Designing a nanobody against a DUF4258 domain-containing protein

Our target was a DUF4258 domain-containing protein from a Candidatus Woesearchaeota archaeon: MGDIYFEGKQIVIKVHAIKRARQRNIAFPDHVFTVLKTGKVYRFGKQGIKFISRSKRGSIICVGEDLGQVIIIKTIERGN

Our starting binder was this nanobody, numbered sequentially along its chain: QVQLQESGGGLVQAGGSLRLSCAASGRTDDIYRMGWFRQAPGKEREFVATIEWSGGSTYYTDSVKGRFTISRDNAKNTVYLQMNSLKPDDTAVYYCAASDVVGGYGTLNLVADYWGQGTQVTVSS

Structure prediction before any mutation:
Amino acid sequence: MGDIYFEGKQIVIKVHAIKRARQRNIAFPDHVFTVLKTGKVYRFGKQGIKFISRSKRGSIICVGEDLGQVIIIKTIERGN
Amino acid sequence: QVQLQESGGGLVQAGGSLRLSCAASGRTDDIYRMGWFRQAPGKEREFVATIEWSGGSTYYTDSVKGRFTISRDNAKNTVYLQMNSLKPDDTAVYYCAASDVVGGYGTLNLVADYWGQGTQVTVSS
Repeated sequence: MGDIYFEGKQIVIKVHAIKRARQRNIAFPDHVFTVLKTGKVYRFGKQGIKFISRSKRGSIICVGEDLGQVIIIKTIERGN
Repeated sequence: QVQLQESGGGLVQAGGSLRLSCAASGRTDDIYRMGWFRQAPGKEREFVATIEWSGGSTYYTDSVKGRFTISRDNAKNTVYLQMNSLKPDDTAVYYCAASDVVGGYGTLNLVADYWGQGTQVTVSS
């Protein structure tokens, strides 16, 4: 499993978020990395960042914070 | 919500050995990596060694390779640092660190979320 970047910042992912993604049948690393590499990006609040991708099974949303030197993904959710 | 407790520091003559321990408690299920940093007076904290929980991969800073060995006891959520052939330059406060994130395979200092209070190691000439 290699490193993944957005706008030159390394992305790291909470272990808890990965465990929850697997419980919801979201493949890690493959599907999660696809969302992070190709999903639409939304910024919110002070440091918030979301990566959203749609598929036939609905949307997958990776939510986190841009901490300046790294982006930390704290939750991985399935939407409609 | 992870607490780290170091032990095993002390005073030792050059050429001697010490073994540091770091026990993790609290919400330890998500720990992905543990490791050691050290800070000499007037210097920035520097990376020493790390071990990944999955697979047991180890990494060392160059100045300690061949002299220090990091190991773990998963049942006790404890990591050890065996320090042999100690030199005065190894004198520092040694800090245990842990991370609950995946990725960032560079230095643990960028992704470490939990730190111990430190244990003093003093190597006399």

Every structure and effect described here came from computation, and none was measured by experiment.

1. The first candidate carried p.Asp113Ile in the binder's CDR3, where the aspartate only grazed the target's Lys14. The way I see it, this swap was a predicted gain for binding, and it entered the working design. The isoleucine made no lasting contact with the target, so the contacts did not explain the gain.

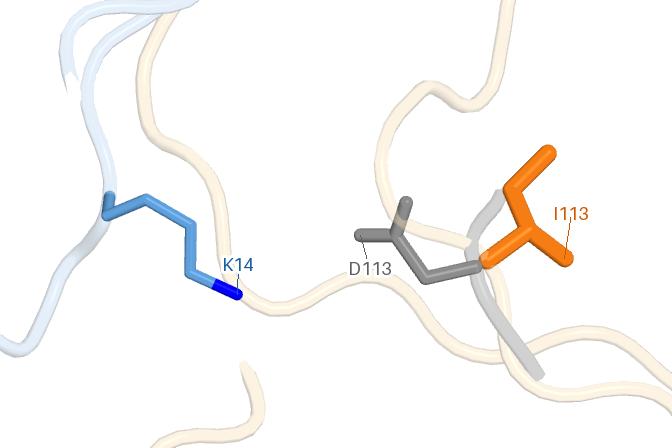
Close-up of p.Asp113Ile and target Lys14, with the old side chain in gray, the new one in orange and target residues in blue. These views use one predicted model apiece and draw its polar contacts as dashes; the text follows the consensus of the predictions, so the two can differ.

2. Next came p.Asp30Ser in CDR1 with p.Asp100Asn in CDR3. Binder Asp30 rested against target Val15 and formed a salt bridge with Lys19. Binder Asp100 lay against target Lys14, salt-bridged to it, and made a backbone-to-backbone hydrogen bond with Val15. Predicted affinity fell steeply relative to the working design, and we kept neither swap. The binder could no longer be placed reliably. Both swaps removed a negative charge facing a lysine, a likely cause, though their shares could not be separated.

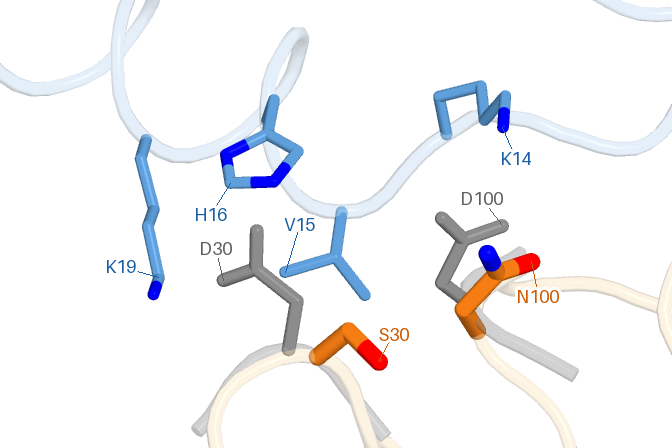
Close-up of p.Asp30Ser and p.Asp100Asn with target Lys14, Val15, His16 and Lys19.

3. This candidate paired p.Asp100Asn with p.Val101Ile. Beside the aspartate that held target Lys14, binder Val101 nestled against target Val12, Ile13, Lys14 and Ile72. Computationally, it bound far less favorably than the working design and was dropped. Again, no trustworthy binding arrangement emerged. The lost charge, crowding by the larger isoleucine, or both could have been responsible.

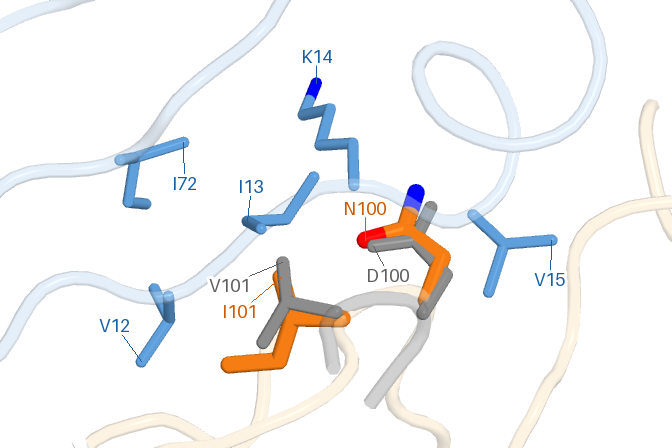
Close-up of p.Asp100Asn and p.Val101Ile with target Val12, Ile13, Lys14, Val15 and Ile72.

4. Further along CDR3 came p.Gly104Pro and p.Gly106Arg. Binder Gly104 made a backbone hydrogen bond to target Asp3, while Gly106 had no consistent partner. Applied to the working design, the pair was predicted to favor binding, and both were carried forward. Pro104 now leaned on target Gln10, and Arg106 formed a salt bridge with target Asp3 and a hydrogen bond to Tyr5. Binder Thr107 also reached target Val12, and binder Leu110 reached Gln69. Replacing flexible glycines may have steadied the loop while adding a complementary charge, but neither swap could be credited alone.

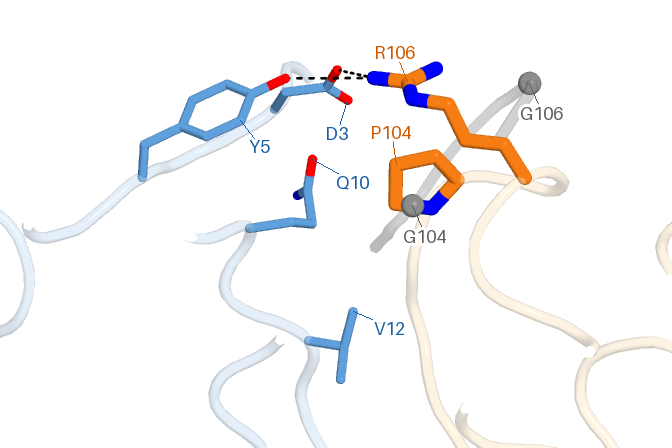
Close-up of p.Gly104Pro and p.Gly106Arg with target Asp3, Tyr5, Gln10 and Val12.

5. We then saw p.Asp100Asn by itself, replacing the aspartate that paired with target Lys14. My guess from the modelling is that it weakened binding, and we left it out. The backbone bond to target Val15 survived, but the salt bridge and packing with Lys14 disappeared. Asparagine is nearly the shape of aspartate but neutral, which pointed to charge as the important property.

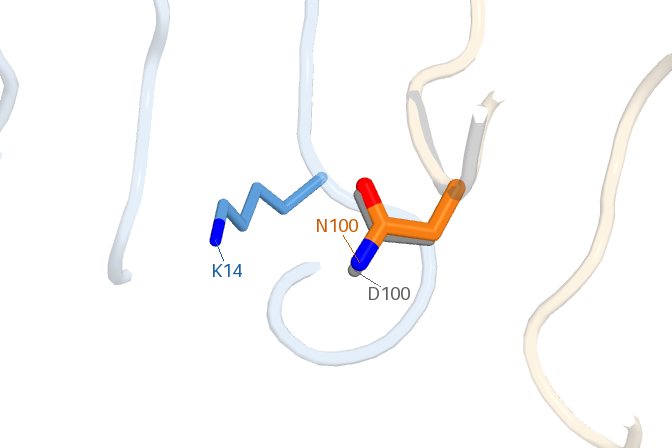
Close-up of p.Asp100Asn and target Lys14.

6. At the same position, p.Asp100Met exchanged that partner of target Lys14 for a longer, nonpolar side chain. With it, the binder may well have bound less avidly, as the calculation suggested, so Asp100 stayed. Methionine kept only the backbone bond to target Val15, and binder Val101 lost touch with target Ile72. Apparently neither a neutral amide nor a hydrophobic chain could stand in for the carboxylate.

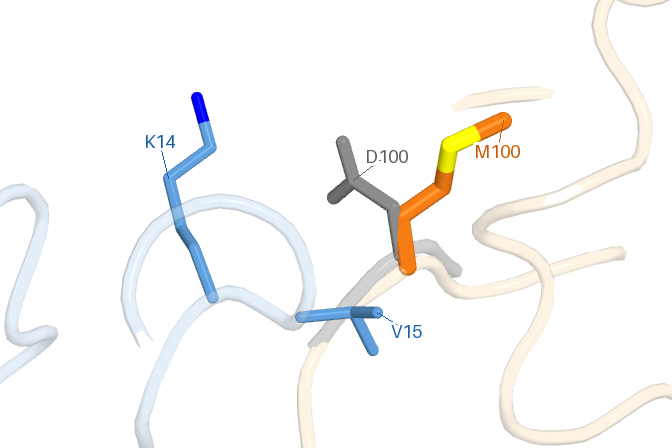
Close-up of p.Asp100Met with target Lys14 and Val15.

7. The swap p.Gly103Asp added a side chain at a CDR3 position that just brushed target Val12. As I read the prediction, it was a loss for binding, and it was not kept. The binder shifted, with Asp103 only skimming target Gln10 and Val12. Binder Asp30, Pro104 and Tyr105 picked up target His16, Asp3 and Gln10, respectively. However, binder Arg106 lost its salt bridge to target Asp3, Thr107 left Val12, and Leu110 left Gln69. The loop probably could not accommodate aspartate here without rearranging.

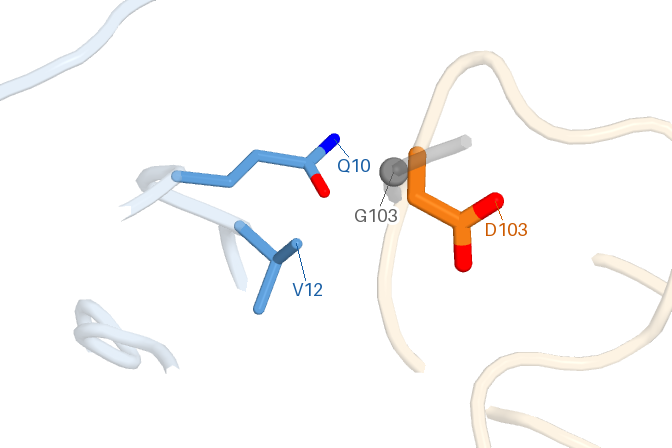
Close-up of p.Gly103Asp with target Gln10 and Val12.

8. Then came p.Val102Pro. This CDR3 valine sat against target Met1 and Ile18, and its backbone hydrogen-bonded to that of Ile13, on a target strand. Computed affinity dropped sharply against the working design, which kept its valine. No dependable placement of the binder was found. Proline lacks a backbone amide hydrogen and restricts the chain's shape, so it plausibly disrupted the pairing with that strand.

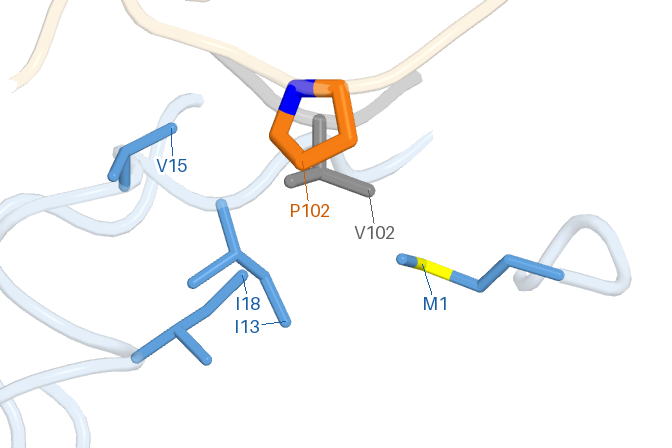
Close-up of p.Val102Pro with target Met1, Ile13, Val15 and Ile18.

9. With p.Leu110Asp, an acid replaced the CDR3 leucine that lay against target Gln69. Computationally, this candidate bound comparably to the working design, which remained unchanged. Asp110 settled against the neighboring target residue, Val70. Tolerance of such different chemistry suggested that this contact with a target loop was peripheral.

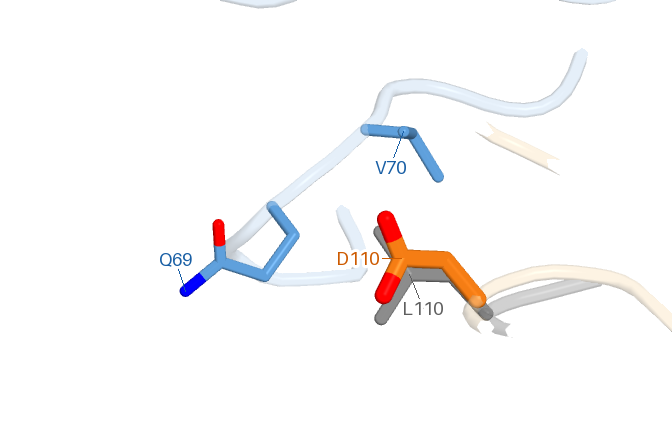
Close-up of p.Leu110Asp with target Gln69 and Val70.

10. The swap p.Ile113Asp restored the original residue, replacing an isoleucine that by now lightly touched target Lys14. Applied to the working design, it favored binding in the model, and we adopted it. Asp113 now formed a salt bridge with that lysine, which it had not done at the start. Since the opposite swap had also been a predicted gain, the effect may have depended on context, with Pro104 and Arg106 having altered the loop in between.

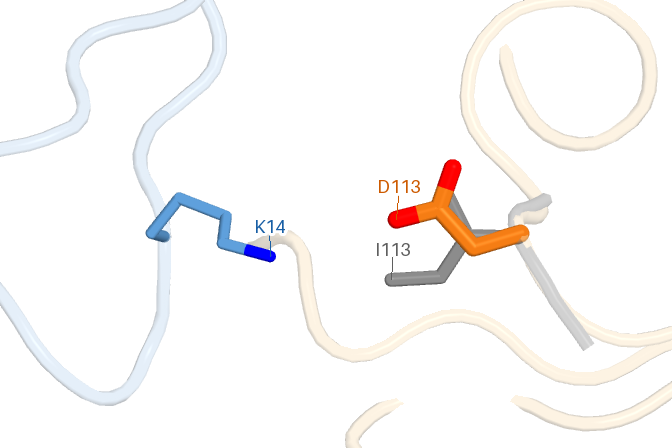
Close-up of p.Ile113Asp and target Lys14.

11. This candidate combined p.Tyr32Asp in CDR1 with p.Arg106His in CDR3. Binder Tyr32 grazed target Val15, while Arg106 salt-bridged to target Asp3 and hydrogen-bonded to Tyr5 and Gln10. My guess, going by the prediction, is that the pair weakened binding, and both were set aside. Asp32 sat more closely against Val15, but His106 retained only a faint touch on Gln10, and binder Val101 lost target Ile72. The shorter, mostly neutral histidine probably could not sustain arginine's polar network, although Asp32 may also have contributed.

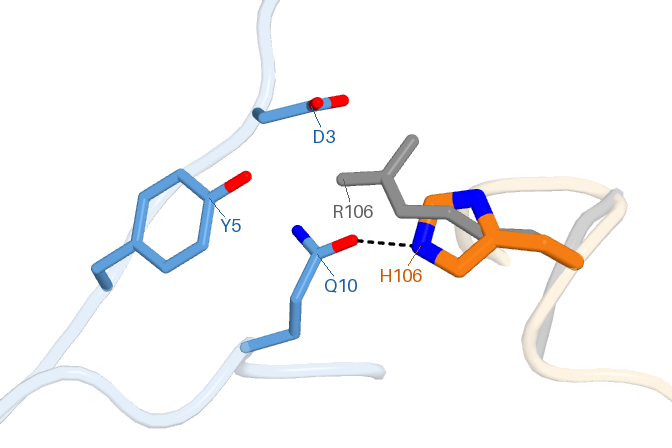
Close-up of p.Arg106His with target Asp3, Tyr5 and Gln10.

12. In CDR2, p.Gly55Asp replaced a glycine with no stable target contact. In the model, the binder may well have bound just as before, and the swap was not retained. The aspartate found no partner either, presumably because it lay too far from the target.

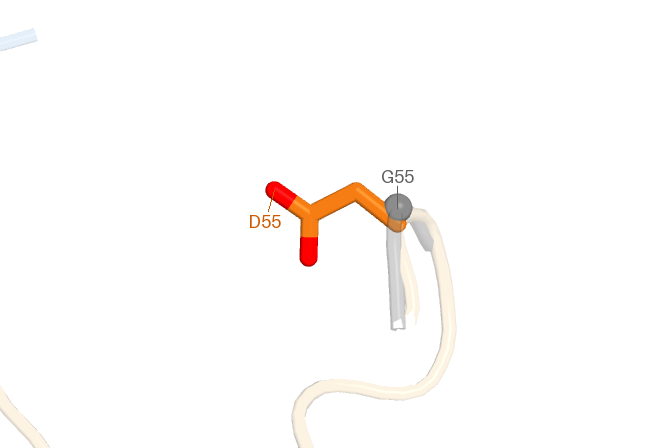
Close-up of p.Gly55Asp, with no target residue near enough to be drawn.

13. Back in CDR3, p.Thr107Val changed a threonine resting on target Val12. To my eye, the prediction made this a non-event for binding, and we kept the threonine. Valine touched target Gln10 and Val12 only lightly. The two side chains are similar in shape, and the hydroxyl seemed to matter little.

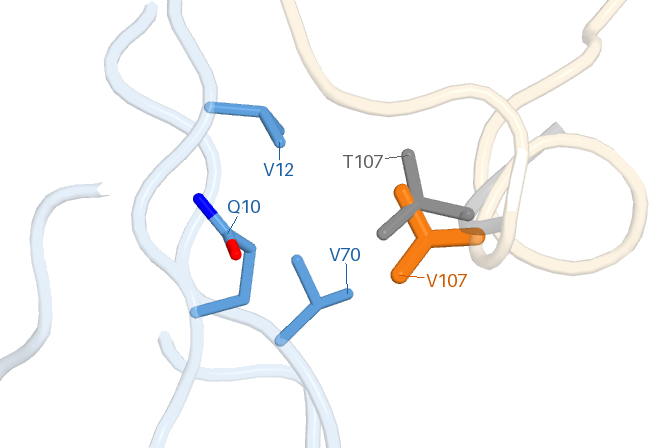
Close-up of p.Thr107Val with target Gln10, Val12 and Val70.

14. Next were p.Leu108Phe and p.Asn109Ser, at CDR3 positions with no persistent target contact. Predicted affinity increased relative to the working design, and both swaps joined it. Neither new side chain engaged the target steadily, but binder Thr107 gained a contact with target Gln10. An indirect effect on loop shape was plausible, though it could not be assigned to either swap.

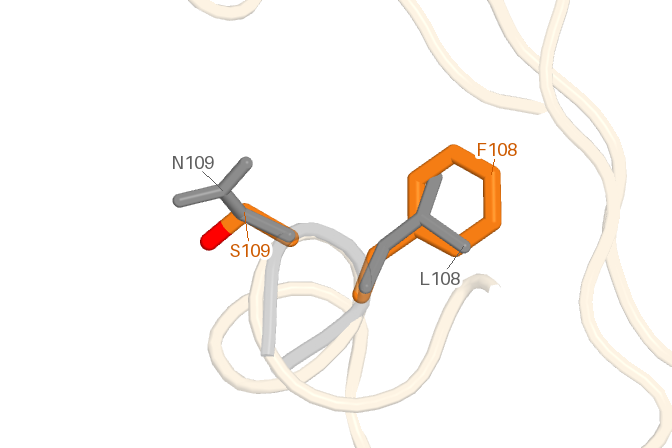
Close-up of p.Leu108Phe and p.Asn109Ser, with no target residue near enough to be drawn.

15. In CDR1, p.Asp29Glu lengthened a residue that made a backbone hydrogen bond to target Lys19. Computationally, this binder performed on a par with the working design, so Asp29 stayed. Glutamate kept the same bond, and a backbone interaction would be expected to depend little on side-chain length.

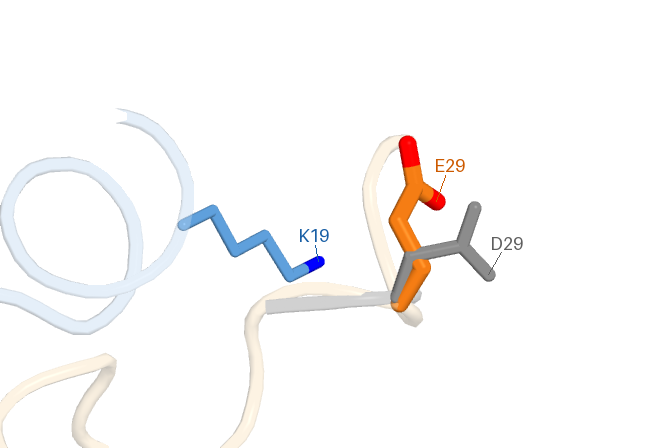
Close-up of p.Asp29Glu and target Lys19.

16. This candidate carried p.Asp30Thr and p.Pro104Ile. Binder Asp30 contacted target Val15 and salt-bridged to Lys19, while Pro104 leaned on target Gln10. Applied to the working design, the pair was predicted to disfavor binding strongly, and it was discarded. Thr30 lost the salt bridge and only skimmed Val15. Ile104 lay against target Asp3 and Gln10, and binder Leu110 gained target Val70, but Arg106 lost its bridge to Asp3. The broken charge pairs probably outweighed the added packing, though the swaps were not tested separately.

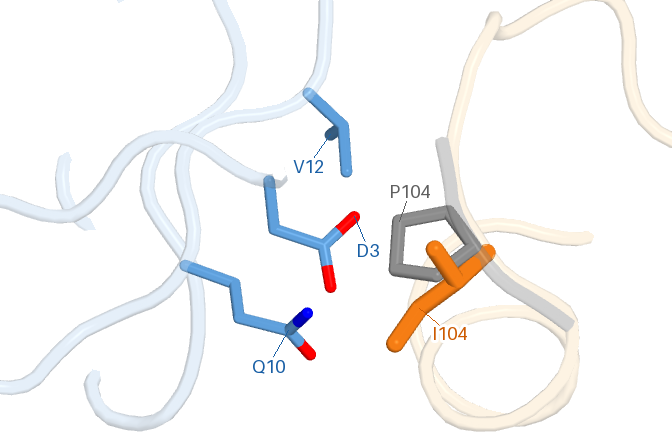
Close-up of p.Pro104Ile with target Asp3, Gln10 and Val12.

The best design was candidate 14, which differed from the start by p.Gly104Pro, p.Gly106Arg, p.Leu108Phe and p.Asn109Ser. It was predicted to bind far better than the starting nanobody, with a confidently modelled interface. Its sequence was: QVQLQESGGGLVQAGGSLRLSCAASGRTDDIYRMGWFRQAPGKEREFVATIEWSGGSTYYTDSVKGRFTISRDNAKNTVYLQMNSLKPDDTAVYYCAASDVVGPYRTFSLVADYWGQGTQVTVSS

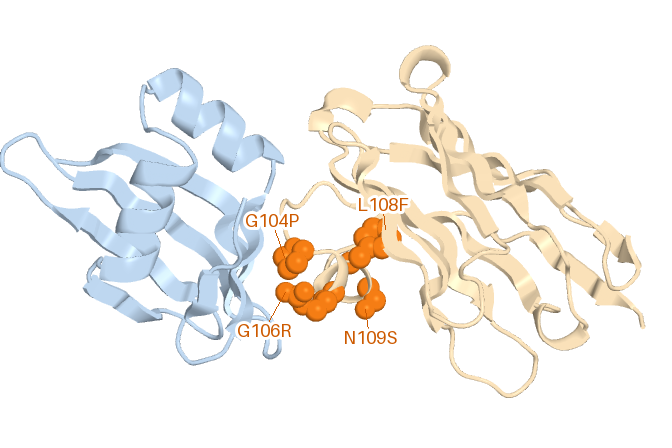
The whole final complex, with the target in pale blue, the binder in pale orange and the side chains that differ from the start as orange spheres.

So what did this target want? The predictions favored complementary charges: binder Asp100 facing target Lys14, Asp30 facing Lys19, and Arg106 facing Asp3. The evidence was clearest for Asp100, because the other two were changed only alongside another swap. The models also favored a hydrophobic center, with binder Val101 against target Val12 and Ile72, and Val102 against Met1 and Ile18. Backbone hydrogen bonds joined binder positions 100 and 102 to target Val15 and Ile13.

Around that center, the favored loop kept Gly103 and placed Pro104 on target Gln10, with Phe108 and Ser109 perhaps helping indirectly as a pair. Aspartate was preferred at 113 in the later loop, although its salt bridge was not a steady feature of the final model. Binder positions 29, 55, 107 and 110 tolerated the swaps tried. The predictions argued against neutralizing the main charge pairs, putting proline at 102, or introducing aspartate at 103.